Designing a minibinder against a rubrerythrin domain

The target was a rubrerythrin diiron-binding domain-containing protein from Carboxydothermus. The site was a mostly helical surface where acidic and basic side chains lay among a few hydrophobic ones.

The target sequence: MNLDKLVEMLDKALKDEKEAELFYTEVLKATNDYLVREAFVEARHDEREHIVKISDLYRDLTGKSPVITGVLPEKVTNIKEAVQKAIKGEEAAIRDYLEIINYSTLEKVDRVIYEIRNDEIVHLEKFQALYHTL

The starting binder, 75 residues long: QPLDSMSPAQLFRRRRARFRARFGGDPDAMQRFLAAYDAFDDFYFRNPTATRRELEDAFYSLLSAYGLDRYLRAL

In silico complex, binder last:
Amino acid sequence: MNLDKLVEMLDKALKDEKEAELFYTEVLKATNDYLVREAFVEARHDEREHIVKISDLYRDLTGKSPVITGVLPEKVTNIKEAVQKAIKGEEAAIRDYLEIINYSTLEKVDRVIYEIRNDEIVHLEKFQALYHTL
Amino acid sequence: QPLDSMSPAQLFRRRRARFRARFGGDPDAMQRFLAAYDAFDDFYFRNPTATRRELEDAFYSLLSAYGLDRYLRAL
């Protein structure tokens, strides 16, 4: 296992989590539908926790705090399309976190990333259920 | 499980679940609660050194600001 590559994978995961957090915030701004808002406020809470947890791993491995730059929120123009984009993003996150677990040989990294990946699976299921109501 | 043994995250998830269980049939109450919870989530992450008491005070203040005073004893 190459530690620099693992750190690079964690850095990408942080950028993806920040993108999701900003995008979910834009969805929350774009609608008053409480079913949509419930799903997205819950998911955004988890994305914010993931940023903290992955930042802690990054710091443990490197001795430095990560720098998350170049992340812009995706524009929301249609709520049903936004939910579909959230589904695709969660699917990608689930795959990307499995790649980290398969690459890493560090028990703490694997345990933390496994828990994060489980949250993304729950988000996917909730967004899929939400999509079918819209 | 005693409230004093819960982490802040566990406590606020429990409070959301209790609110939904008691008032989920009232769309206006749910919308107000979700707005208060959204605002609380921002406070929680902006204040990583906030004590449990400070987090609780902020949450109840937000519930009051969103017109949920009558539900405070139920949570």
């Amino acid at each position: 296992m190459n530690l620099d590559k693992l750190v690079e994978m964690l850095d990408k995961a942080l950028k993806d989590e920040k993108e999701a957090e900003l995008f979910y915030t834009e969805v929350l701004k774009a609608t008053n539908d409480y079913l949509v808002r419930e799903a997205f406020v819950e998911a955004r809470h988890d994305e914010r926790e993931h940023i903290v947890k992955i930042s802690d791993l990054y710091r443990d491995l490197t001795g430095k705090s990560p720098v998350i730059t170049g992340v812009l929120p995706e524009k929301v123009t249609n709520i049903k399309e936004a939910v579909q984009k959230a589904i695709k993003g969660e699917e990608a996150a689930i795959r990307d976190y499995l790649e980290i677990i398969n690459y890493s040989t560090l028990e703490k990294v694997d345990r933390v990333i496994y828990e994060i990946r489980n949250d993304e699976i729950v988000h996917l299921e909730k967004f899929q259920a939400l999509y079918h109501t819209l | 499980q005693p409230l004093d043994s819960m982490s802040p995250a566990q406590l606020f998830r429990r409070r959301r679940a209790r609110f939904r269980a008691r008032f989920g049939g009232d769309p206006d109450a749910m919308q107000r609660f979700l707005a208060a919870y959204d605002a609380f989530d921002d406070f929680y992450f902006r204040n990583p050194t906030a004590t449990r008491r400070e987090l609780e005070d902020a949450f109840y203040s937000l519930l009051s600001a969103y017109g949920l005073d009558r539900y405070l004893r139920a949570l």

Every structure here was a computer model, and every verdict on binding was a prediction drawn from such a model, with nothing measured. Each round made substitutions in the parent sequence, the best binder up to that point.

We began with L34->F in the binder's second helix, where leucine lay against target Y34 and E38. The predicted effect on binding was negative. The phenylalanine touched target E38 and V41 but left Y34, so the larger ring may have been a poor fit beside the tyrosine.

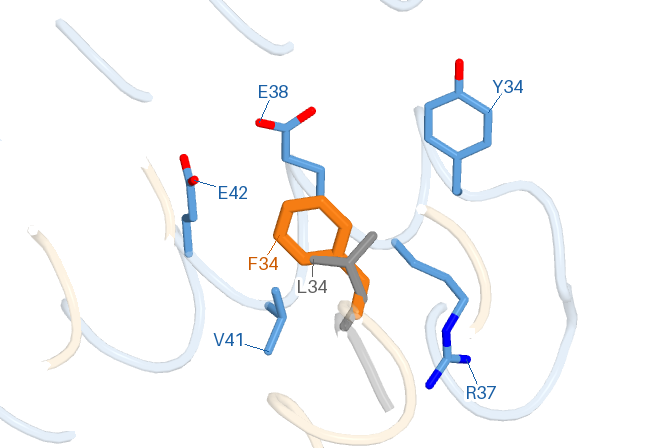
Binder L34->F near target Y34, E38 and V41, with the old side chain gray, the new one orange and target residues blue. Only one of the repeated predictions is pictured each time, with dashes for its possible hydrogen bonds; a bond that most other predictions lack is treated as absent in the text.

Round two tried D42->E, at a second-helix aspartate that formed salt bridges with target R44 and R48. Compared with the parent sequence, it produced looser predicted binding. Glutamate only grazed R48, and neighboring binder D38 and D41 lost contacts too. The charge was unchanged, so the extra length probably misplaced the carboxylate.

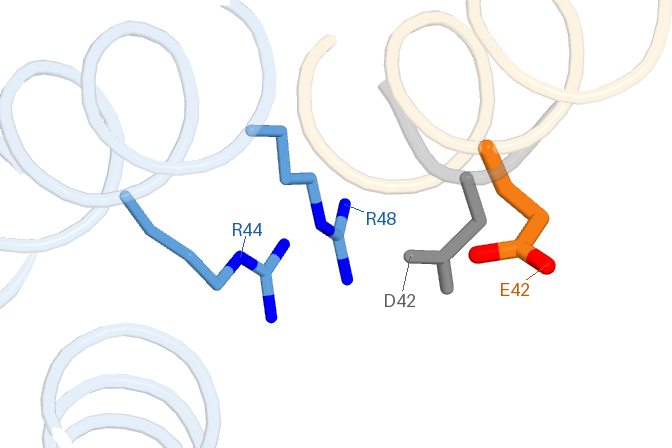
Binder D42->E with target R44 and R48.

Round three paired R16->H with Y44->T. Binder R16, in the first helix, had a salt bridge to target E42, while Y44, in the second, brushed target H45 and E49. The pair appeared to impair modeled binding severely. Histidine reached target Y34 and E38 instead of E42, threonine made no lasting contact, and binder F45 slipped off target H45 and E49. Either shortened side chain could have been responsible.

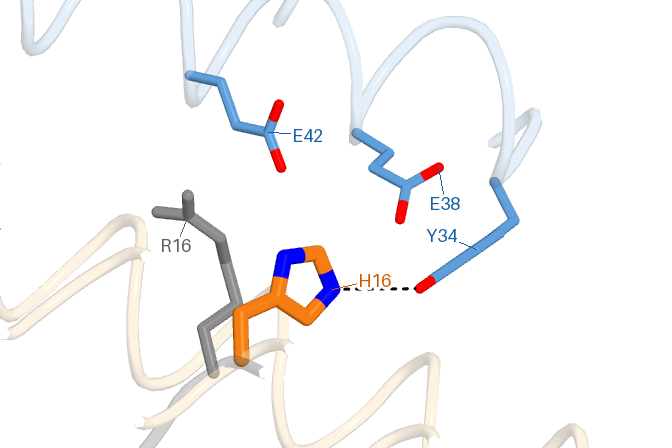
Binder R16->H with target Y34, E38 and E42.

Next came P27->M, in the second helix, where proline rested on target Y34. Introducing it was predicted to raise binding, and it entered the parent sequence. Methionine kept that contact, perhaps fitting the aromatic ring better with its long, flexible side chain. Elsewhere, binder A9 met target H45, and binder R16 and L34 reached target E38 and R37 respectively, although binder D38 lost its salt bridge to R37.

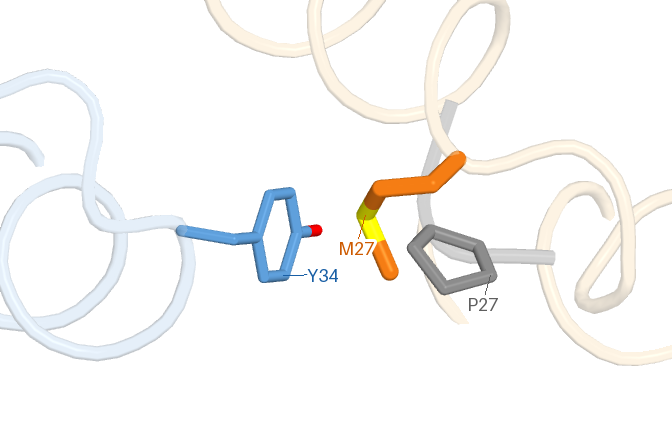
Binder P27->M with target Y34.

Round five combined Y37->L and Y44->Q. These second-helix tyrosines lay against target V41 and H45 respectively. The computed effect on binding was strongly negative. Leucine made no stable contact, glutamine scarcely reached H45, and binder A9 and F45 also left that histidine. Losing broad aromatic surfaces was a plausible cause, though their shares could not be separated.

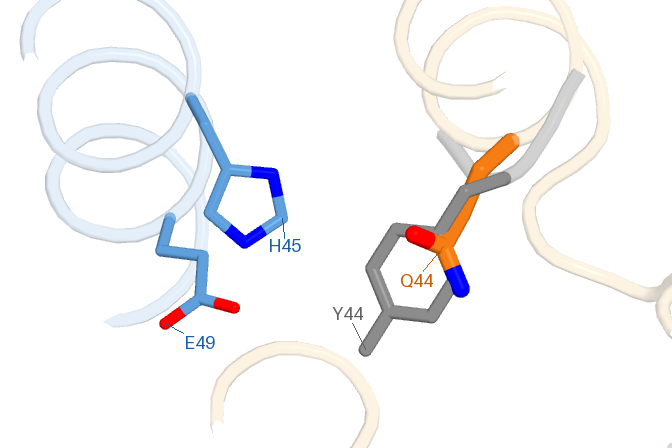
Binder Y44->Q with target H45 and E49.

Round six made A9->L and R16->V in the first helix. The alanine touched target H45, and the arginine paired with target E38 and E42. Against the parent sequence, the expected result was looser binding. Leucine touched both E42 and H45, while valine touched E38 but could form no salt bridge. As in round three, removing R16 accompanied a loss, suggesting that these glutamates favored a positive partner, though neither round isolated it.

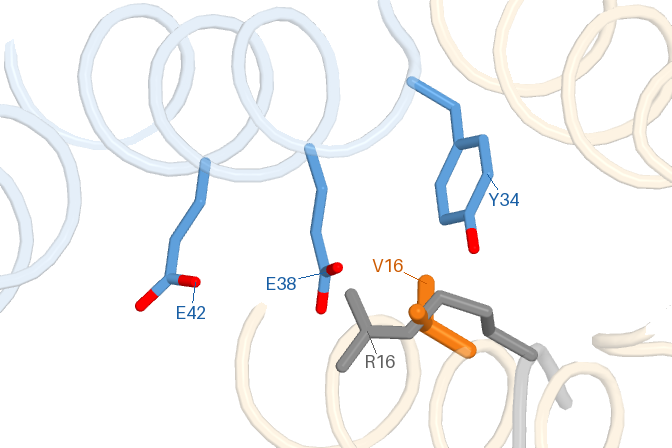
Binder R16->V with target Y34, E38 and E42.

Round seven brought R20->L and F45->Y. Binder R20, in the first helix, formed a salt bridge with target E38, and F45, in the second, spread across target H45, R48, E49 and V52. Together they appeared to impair predicted binding badly. Leucine had no persistent partner and tyrosine kept only R48, so both helices had given up contacts.

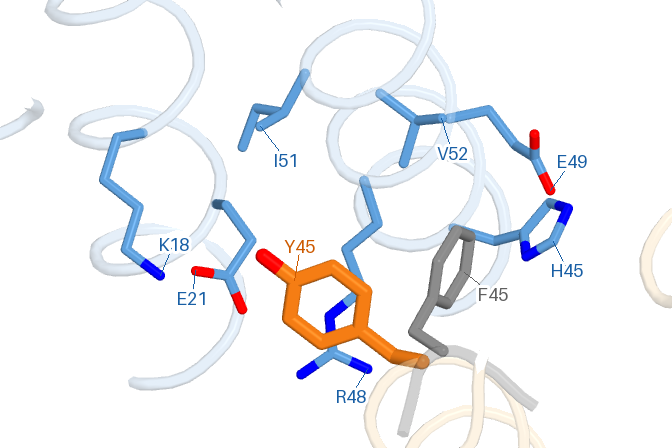
Binder F45->Y with target H45, R48, E49 and V52.

Round eight took F45->Y alone, changing the same ring over target H45, R48, E49 and V52. Introducing it was predicted to lower binding. Again only R48 stayed in contact, perhaps because the added hydroxyl kept the ring from settling. The milder loss suggested that R20->L had done harm of its own in round seven.

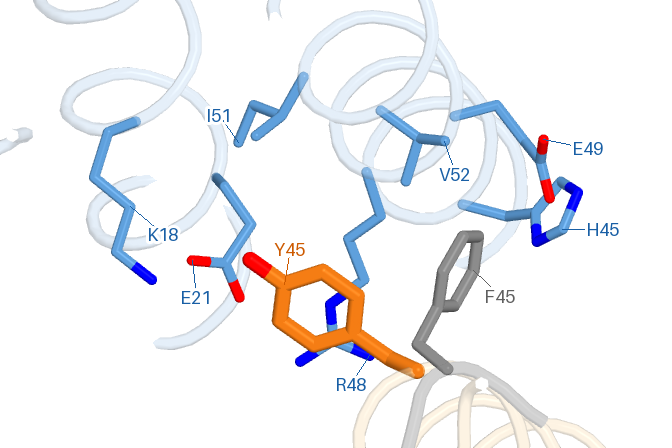
Binder F45->Y, made alone, with target H45, R48, E49 and V52.

Round nine joined Q31->F to D42->N in the second helix. The glutamine touched target Y34 and hydrogen-bonded to the backbone of target N32, in a loop, while the aspartate paired with target R48. The modeled effect on binding was negative. Phenylalanine kept Y34 but lost the backbone bond, and asparagine turned the salt bridge into a hydrogen bond. Either could have mattered.

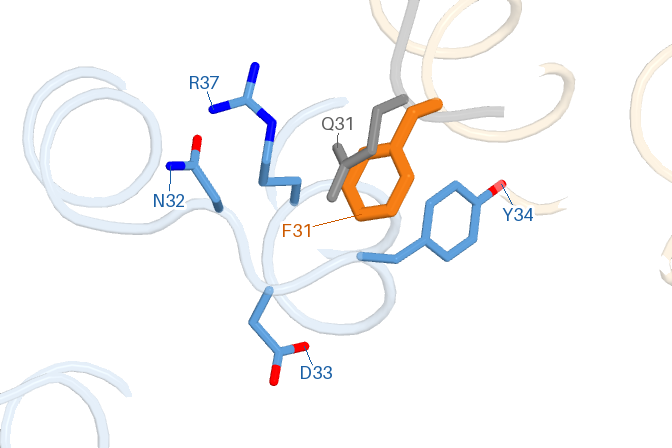
Binder Q31->F with target N32, Y34 and R37.

Round ten tested Q31->A, at that same glutamine beside target N32 and Y34. Predicted binding was about equivalent to that of the parent sequence, which we kept. Alanine hardly touched Y34, while binder D38 regained its salt bridge to target R37. The glutamine's contacts thus seemed dispensable, pointing to the lost charge or the bulky phenylalanine as the trouble in round nine.

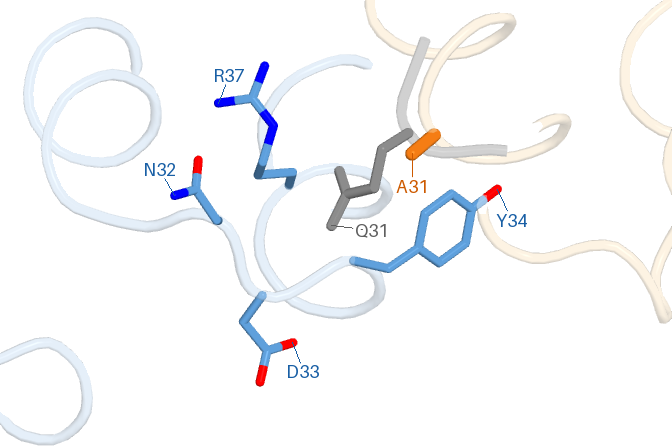
Binder Q31->A with target N32, Y34 and R37.

Round eleven made M27->A and D41->E. Binder M27 lay on target Y34, while D41, in the same helix, formed salt bridges with target R44 and R48 and both touched and hydrogen-bonded to target H45. The pair appeared to impair computed binding severely. The model could not place the binder reliably, so there were no contacts to explain the loss or divide the blame.

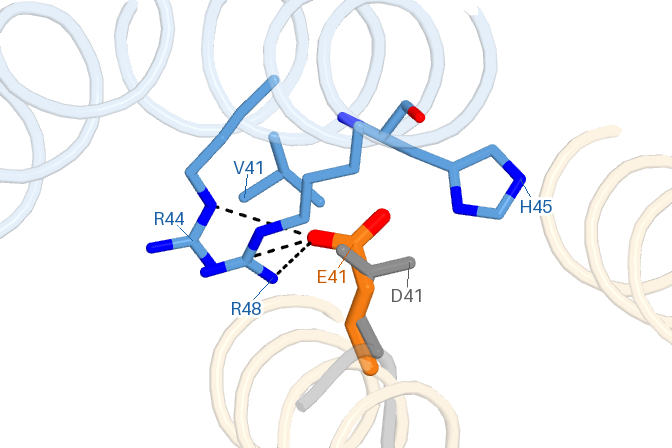
Binder D41->E with target R44, H45 and R48.

Round twelve tried L34->E, where leucine now sat among target Y34, R37, E38 and V41. Introducing it was expected to lower binding. Glutamate still touched Y34 and E38, but brought its negative charge close to that of E38, which lost its salt bridge to binder R16. Taken with round one, this suggested a position suited to a medium-sized, uncharged side chain.

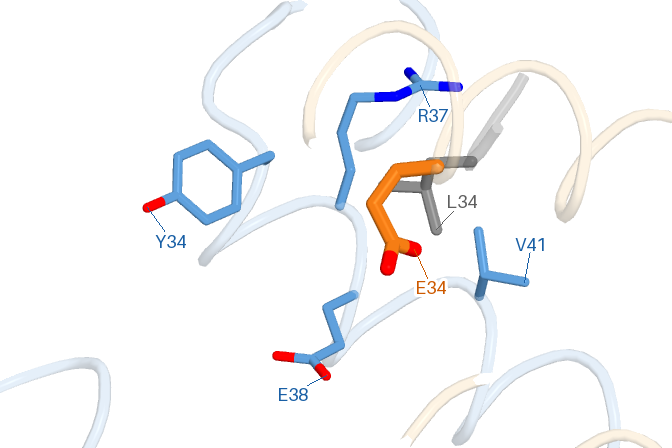
Binder L34->E with target Y34, R37, E38 and V41.

Round thirteen combined A9->R, at the alanine touching target H45, with D42->P, at the aspartate paired with target R48. The predicted effect on binding was strongly negative. Arginine found salt bridges to target D46 and D119 but came near the positive target K53. Proline had no lasting contact, and binder D41 lost target R44. Proline may have distorted the helix, though the arginine could also have contributed.

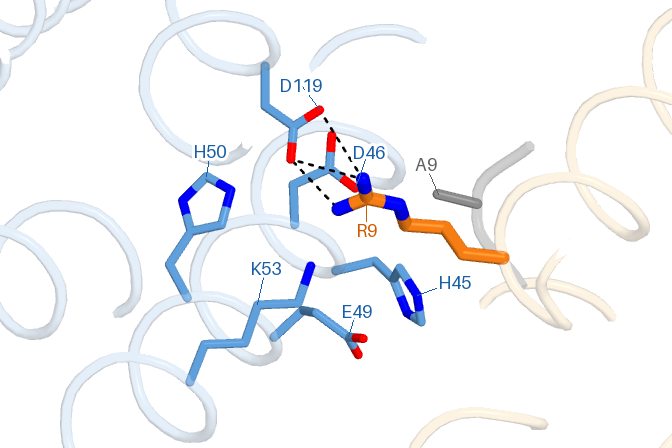
Binder A9->R with target H45, D46, K53 and D119, the old binder overlaid on the new pose.

Round fourteen was F45->M, replacing the ring that covered target H45, R48, E49 and V52. Compared with the parent sequence, it produced far looser modeled binding. Methionine, like tyrosine, held only R48. Being hydrophobic or aromatic was apparently not enough, and the patch seemed to suit phenylalanine's particular flat, nonpolar shape.

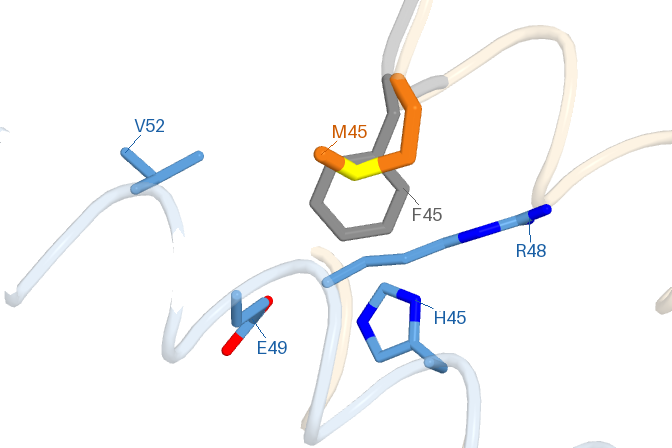
Binder F45->M with target H45, R48, E49 and V52.

Round fifteen introduced A17->D in the first helix and A35->D in the second, where neither alanine had a regular target partner. The pair appeared to improve predicted binding, and both were carried forward. Binder D35 formed a salt bridge with target R37, while D17 remained out of steady contact. Binder Q31 and Y44 added hydrogen bonds to target R37 and E49 respectively. The new charge pair was a likely explanation, but neither substitution was tested alone.

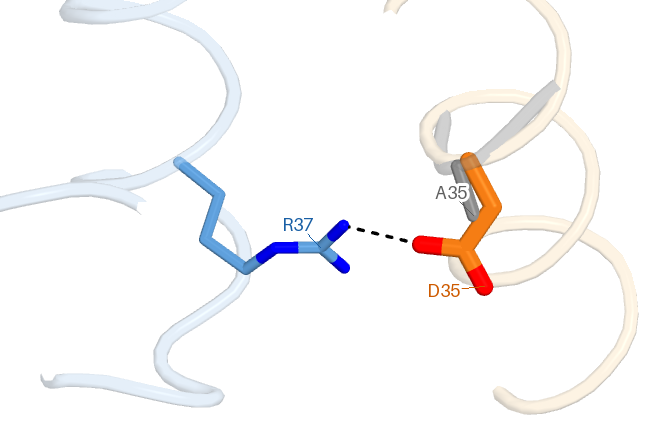
Binder A35->D with target R37.

Round sixteen tried M30->R, at a second-helix methionine resting on target Y34. Introducing it was predicted to lower binding. Arginine still touched the tyrosine, but binder R16 lost its hold on target E38. Another positive charge may have disturbed the binder's arginine-rich face, though the contacts did not show how.

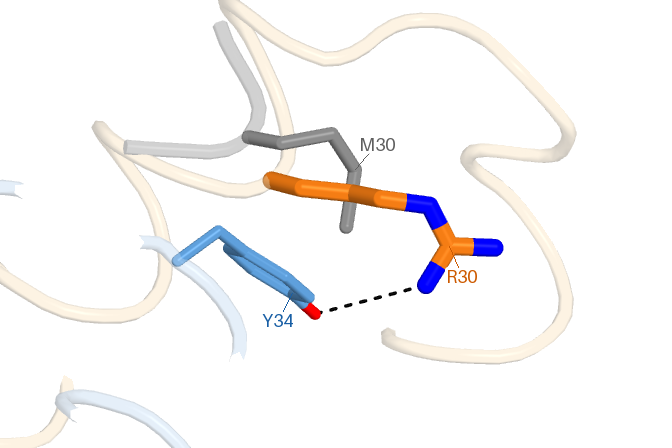
Binder M30->R with target Y34.

The best design therefore came from round fifteen and carried P27->M, A17->D and A35->D. Its interface was modeled with confidence, and its predicted binding was far better than that of the starting binder.

Its sequence: QPLDSMSPAQLFRRRRDRFRARFGGDMDAMQRFLDAYDAFDDFYFRNPTATRRELEDAFYSLLSAYGLDRYLRAL

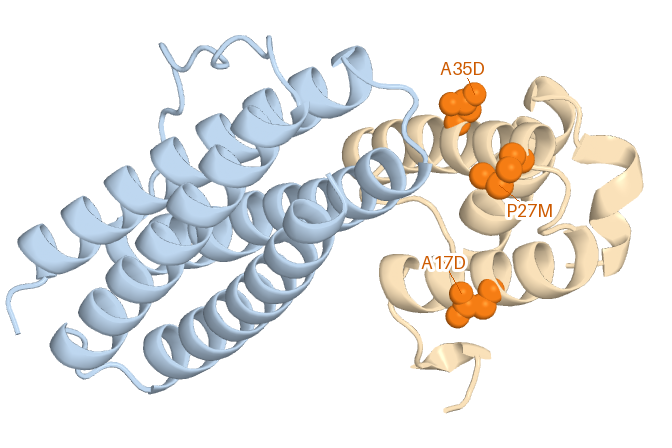
The whole final complex, with the target pale blue, the binder pale orange and side chains that differ from the start as orange spheres.

What, then, did this target want? The predictions favored matching charges on both helices. Binder R13, R16 and R20 faced target E38 and E42, while binder D35, D38, D41 and D42 faced target R37, R44 and R48. Aspartate was preferred to glutamate at binder position 42, and other positions in these groups were tested only in pairs or not at all.

Around those charges, the predictions favored close nonpolar fits: binder M27, M30 and L34 around target Y34, and binder F45 across target H45, R48, E49 and V52. Binder Y37 on target V41, and Y44 and A9 by target H45, also seemed worth keeping, though that evidence came from paired substitutions. Binder position 31 tolerated alanine. The models argued against adding charge at binder positions 30 or 34, enlarging L34 or replacing F45, and, less directly, against removing R16 or R20 or putting proline among the aspartates.